The target is a bacterial MGMT family protein: MTRFHRAVYRLVRDIPRGQVVTYGQVAAILGWPRAARAVGQAMRHCPPDVPWHRVVNARGGISLRANVGSMLTQRLLLEQEGVRVRRGQISLDRHRWRGPRGSRRLDMKALARL

The starting design is an 82-residue minibinder: MSEEEREDERRKKRVVKELRKRLKKRAKKHVEKGKITKEQAEAAVDAGTRQMSAIQGLSRDPKILFEAGLRFIDAYVAHLNQ

Co-folded model of the target and the binder:
Amino acid sequence: MTRFHRAVYRLVRDIPRGQVVTYGQVAAILGWPRAARAVGQAMRHCPPDVPWHRVVNARGGISLRANVGSMLTQRLLLEQEGVRVRRGQISLDRHRWRGPRGSRRLDMKALARL
Amino acid sequence: MSEEEREDERRKKRVVKELRKRLKKRAKKHVEKGKITKEQAEAAVDAGTRQMSAIQGLSRDPKILFEAGLRFIDAYVAHLNQ
Repeated sequence: MTRFHRAVYRLVRDIPRGQVVTYGQVAAILGWPRAARAVGQAMRHCPPDVPWHRVVNARGGISLRANVGSMLTQRLLLEQEGVRVRRGQISLDRHRWRGPRGSRRLDMKALARL
Repeated sequence: MSEEEREDERRKKRVVKELRKRLKKRAKKHVEKGKITKEQAEAAVDAGTRQMSAIQGLSRDPKILFEAGLRFIDAYVAHLNQ
């Protein structure tokens, strides 16, 4: 597991229930703002305890793993957390997590660089 | 592998086995109601088992996993009937 993958999973584990981030947001928080595709690759093979369902595309769209089973699973997990999914999309205005604050944010950037 | 890791794997297998039983029961109800075929029910159970197994690490409470699995079956059936 690469240091970048570790940092992605560490950050994603911190996303609160009922909130989401975009792939680009994860990349930006980690100090690699152009690495959204690399975040997506890390999420495809993430450990089973990582809440991958809380990561969505730039428009709030779900379908991380591009099959019906995964799409339904992501929708159901988000709905269980109080996130309404309509036509495969969620409201980022209502549900976007702003990311870690203070020293926690600095820790995430340091982890990603190592 | 530590003994703790081996015990955790045995626990996960037992949870998946119980999950599959519950998914089969729910899918059978949809077959009995004429919503899906037996073949579609088997596909739904297989898909649900794979999906719930993949997210098992999100919670240690098997009741949460079982509830999500049953909702998966219902959503899968609704998807087939669109």

All structures and binding effects here are computed rather than measured, and they may be mistaken.

Is R71E, in the binder's third helix, deleterious to binding? Yes, it is predicted to be deleterious. The replacement turns a positive charge negative, which this target may disfavor. Neither the mutant nor the starting design docks convincingly, however, so no contact explains the loss. The starting design remains our reference, the best design so far.

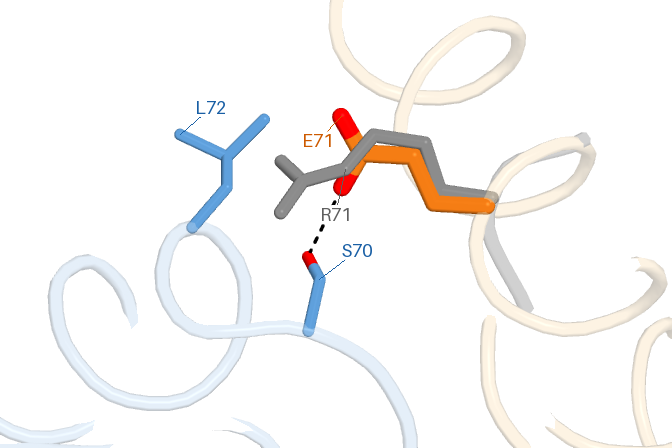
R71E near target S70 and L72, with the old binder laid onto the new pose, the old side chain gray, the new one orange and target residues blue. The close-ups each come from a single predicted structure, whose polar contacts are dashed; the text follows the consensus of the predictions, so the two can differ.

How does the F72Y mutant bind compared with the reference? It is predicted to bind more weakly. Tyrosine adds only a hydroxyl to this third-helix ring, and such a group can be costly to bury. With no reliable placement for either binder, that explanation is a guess.

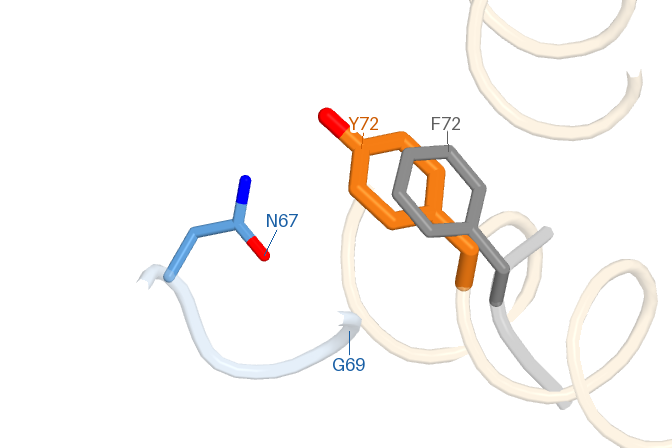
F72Y near target N67 and G69, with the old binder laid onto the new pose.

Suppose we swap in A47D, in the second helix. Would that be an upgrade? Yes, a predicted upgrade. The binder now takes up a well-defined position on the target, although the aspartate itself only grazes target G69, too little contact to explain the gain. A47D is carried forward in the new reference.

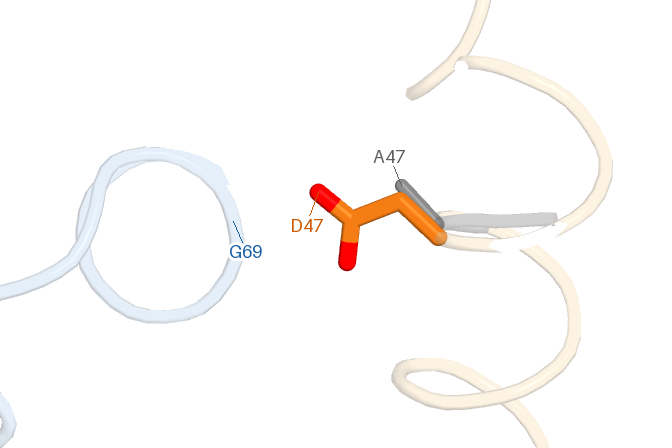
A47D beside target G69.

Is there any binding benefit from Q51M? None; it is a large predicted liability. In the reference, this second-helix glutamine rests against target G69 and hydrogen-bonds to target T73. With methionine, the binder's placement becomes uncertain. The two side chains have similar reach, so losing the polar amide is the likely problem.

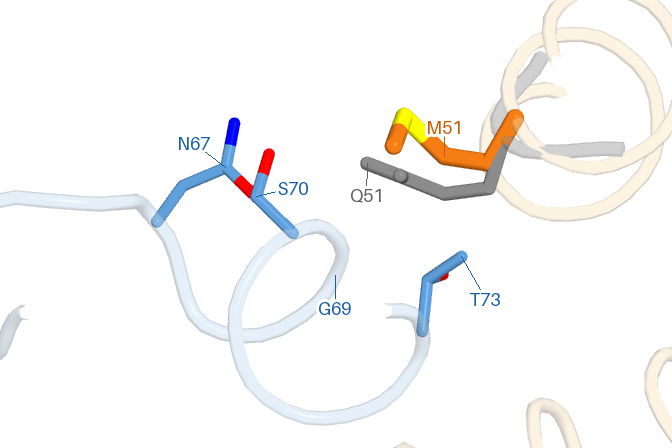
Q51M with target N67, G69, S70 and T73.

Does F72M harm binding? Yes, the predicted harm is severe. The binder's phenylalanine lies against target G69, L72 and L76, whereas the mutant has no dependable docking. Methionine is hydrophobic too, which suggests that this patch needs the broad, rigid shape of the ring as well as its greasiness.

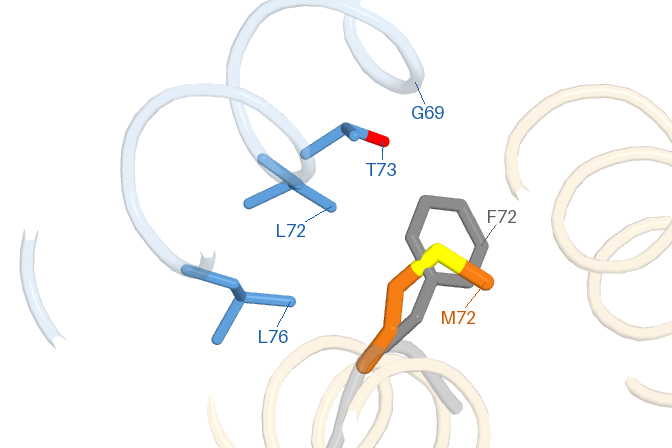
F72M laid onto the reference pose, with target G69, L72, T73 and L76.

How does A75V compare with the reference? Its modelled binding is weaker. The alanine, in the third helix, sits against target L72, and with valine the complex is no longer well defined. Valine's branched side chain may crowd a close fit, and it is also less comfortable in a helix.

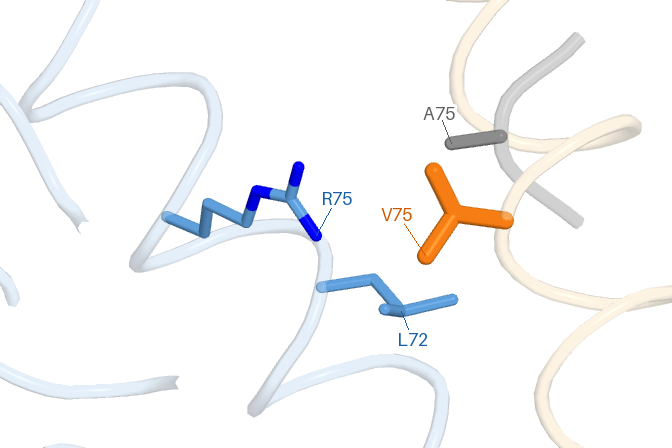
A75V beside target L72 and R75.

Would swapping in G57F be an upgrade? No, the prediction is more of a wash. The second-helix glycine only brushes target loop residues P48 and D49, and phenylalanine makes fuller contact with both. Meanwhile binder L58 loses its contact with target P51, so gain and loss may cancel. The reference keeps glycine.

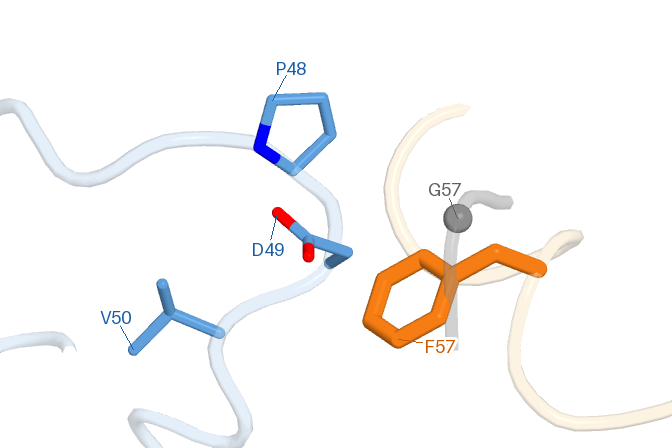
G57F with target P48, D49 and V50.

Does binding gain anything from R71Y? No, it is a computed liability. The binder's arginine lies along target L76 and forms a salt bridge with target E79, while the tyrosine mutant cannot be placed reliably. Since glutamate also does worse here, a long, positively charged side chain seems to suit the position.

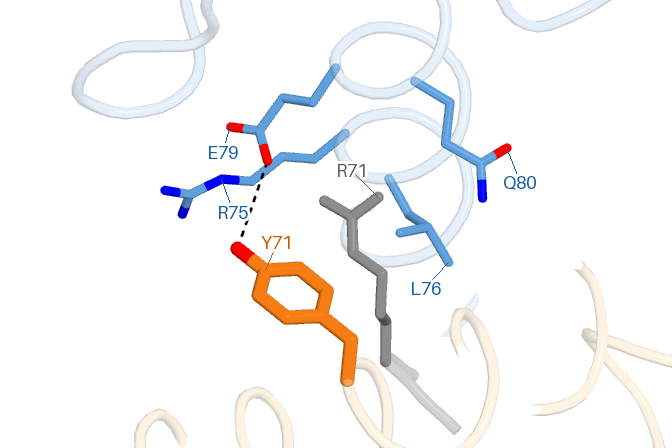
R71Y with target R75, L76, E79 and Q80.

Is V16I deleterious? No, it is predicted to be neutral. This position lies in the binder's first helix, where neither valine nor isoleucine keeps any lasting contact with the target. The extra carbon apparently has nothing to offer the interface, and valine stays.

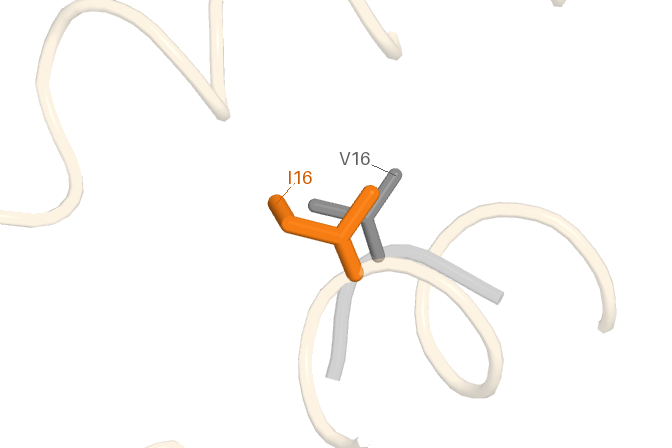
V16I, with no target residue close enough to be drawn.

How does the S59I mutant bind relative to the reference? It is predicted to bind far more tightly. The serine, in a binder loop, has no consistent partner on the target, but isoleucine reaches target L77. Covering that leucine with a hydrophobic side chain plausibly supplies the gain. Binder R71 loses its salt bridge to target E79 along the way, so that pairing appears dispensable. S59I joins A47D in the reference.

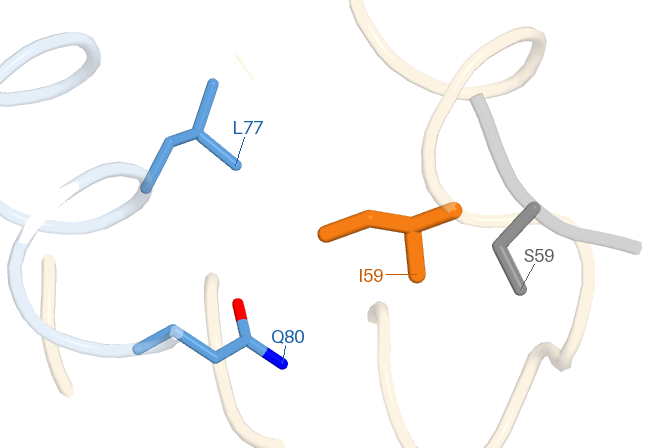
S59I beside target L77 and Q80.

Suppose we introduce I55P. Is that an upgrade? No, it is a steep predicted downgrade. The isoleucine presses against target T73 and L77 from the second helix, and the proline mutant finds no clear binding position. Proline offers less hydrophobic bulk and lacks the backbone NH that a helix uses for hydrogen bonding, so it probably damages both the contact and its support.

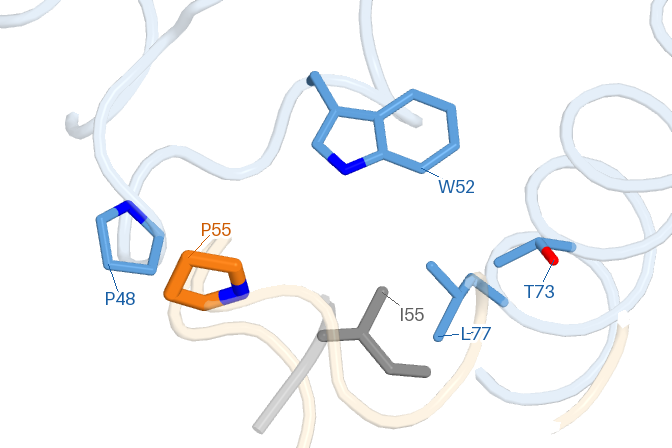
I55P laid onto the reference pose, with target P48, W52, T73 and L77.

Any binding benefit from A68M? Yes, a predicted benefit. From the third helix, alanine hardly reaches target L76, whereas methionine spreads across target L76, L77 and Q80. Binder R71 also gains a hydrogen bond to target Q80. The longer side chain seems to fill space that alanine leaves empty, and A68M is carried forward.

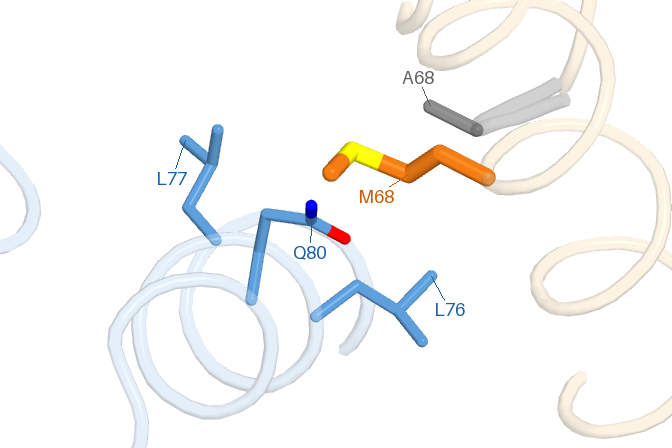
A68M with target L76, L77 and Q80.

Is F72T detrimental to binding? Yes, strongly so in the prediction. Where phenylalanine covers target G69, L72 and L76, threonine only skims the two leucines. Binder R71 also loses its hydrogen bond to target Q80, and binder Y76 its contact with target L72. With tyrosine and methionine falling short as well, the site appears to prefer a wholly nonpolar ring.

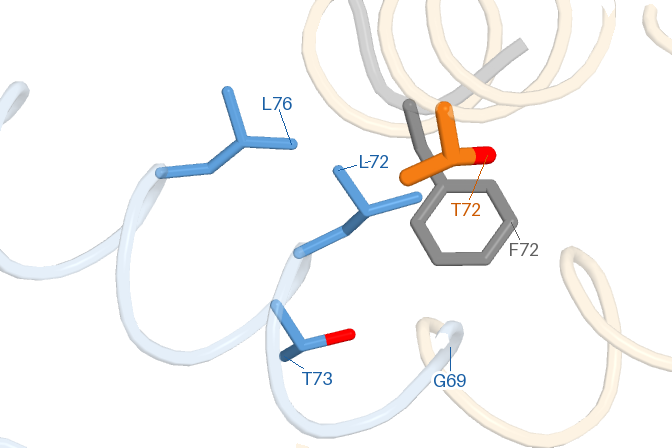
F72T with target G69, L72, T73 and L76.

How does H79Y fare against the reference? It is expected to bind about as well. The third-helix histidine contacts target V68, and tyrosine keeps that contact while adding target M71. Why the addition brings no benefit is unclear from the contacts, but touching more of the target is evidently not enough. Histidine stays.

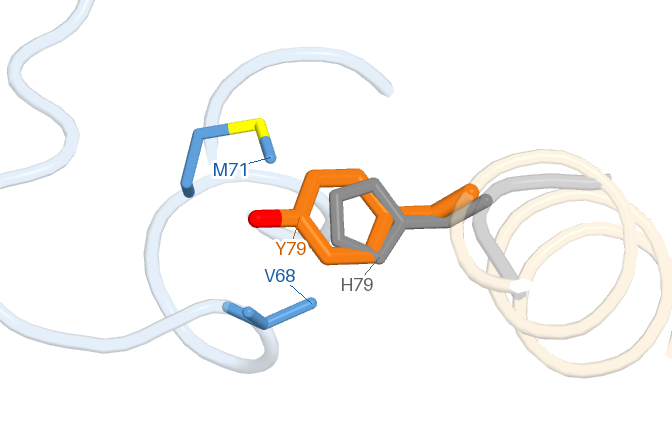
H79Y beside target V68 and M71.

What if we swap in M68L; would that be an upgrade? No, the computed result is about even. Leucine keeps methionine's contacts with target L76 and Q80 but gives up target L77. Either of these sizeable hydrophobic side chains seems to provide the bulk that alanine lacks, and the reference retains methionine.

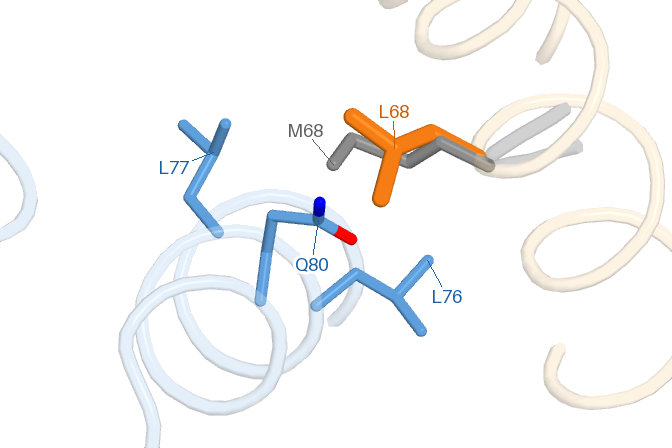
M68L with target L76, L77 and Q80.

Does Q51H bring any benefit? Neither benefit nor harm is predicted. Histidine stays against target G69 and adds target S70, but drops the hydrogen bond to target T73, while binder M68 and R71 both lose hold of target Q80. That bond to T73 thus looks optional. Given methionine's poor showing here in an earlier reference, polarity may be what matters. Glutamine stays.

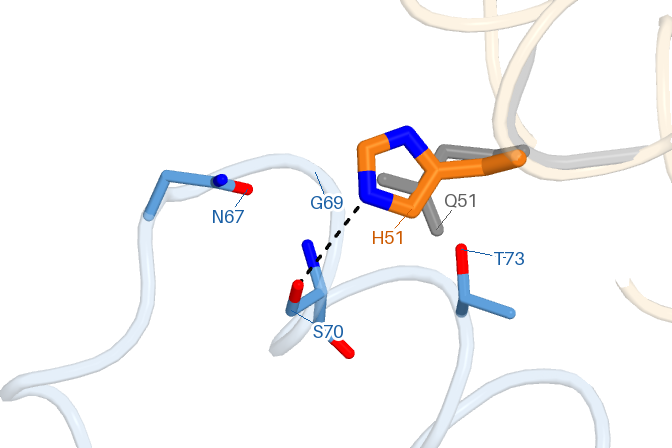
Q51H with target N67, G69, S70 and T73.

The best design in the series is A47D/S59I/A68M, predicted to bind far better than the start: MSEEEREDERRKKRVVKELRKRLKKRAKKHVEKGKITKEQAEAAVDDGTRQMSAIQGLIRDPKILFEMGLRFIDAYVAHLNQ

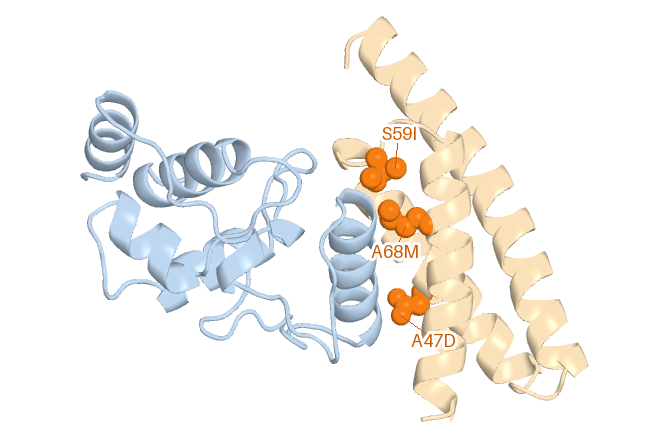
The whole final complex, with the target pale blue, the binder pale orange and the A47D/S59I/A68M side chains as orange spheres.

So what does this target want from a binder? The predictions favor hydrophobic cover for its helical surface around L72, L76 and L77. On the binder, that means phenylalanine at 72, isoleucine at 55 and 59, and methionine or leucine at 68, with a small alanine at 75. They also favor a polar glutamine or histidine at binder position 51, facing target G69, and arginine at 71, near target L76 and Q80. Aspartate is preferred to alanine at binder position 47, for reasons the contacts leave open. Binder L58, I64, Y76 and H79 complete the modelled interface, though only H79 is varied here, and tyrosine serves about equally.

The predictions disfavor tyrosine, methionine or threonine at binder position 72, proline at 55, methionine at 51, valine at 75, and glutamate or tyrosine at 71. They give no reward for the larger aromatic side chains at 57 and 79, and favor adding hydrophobic bulk where a small residue falls short of target L76 and L77.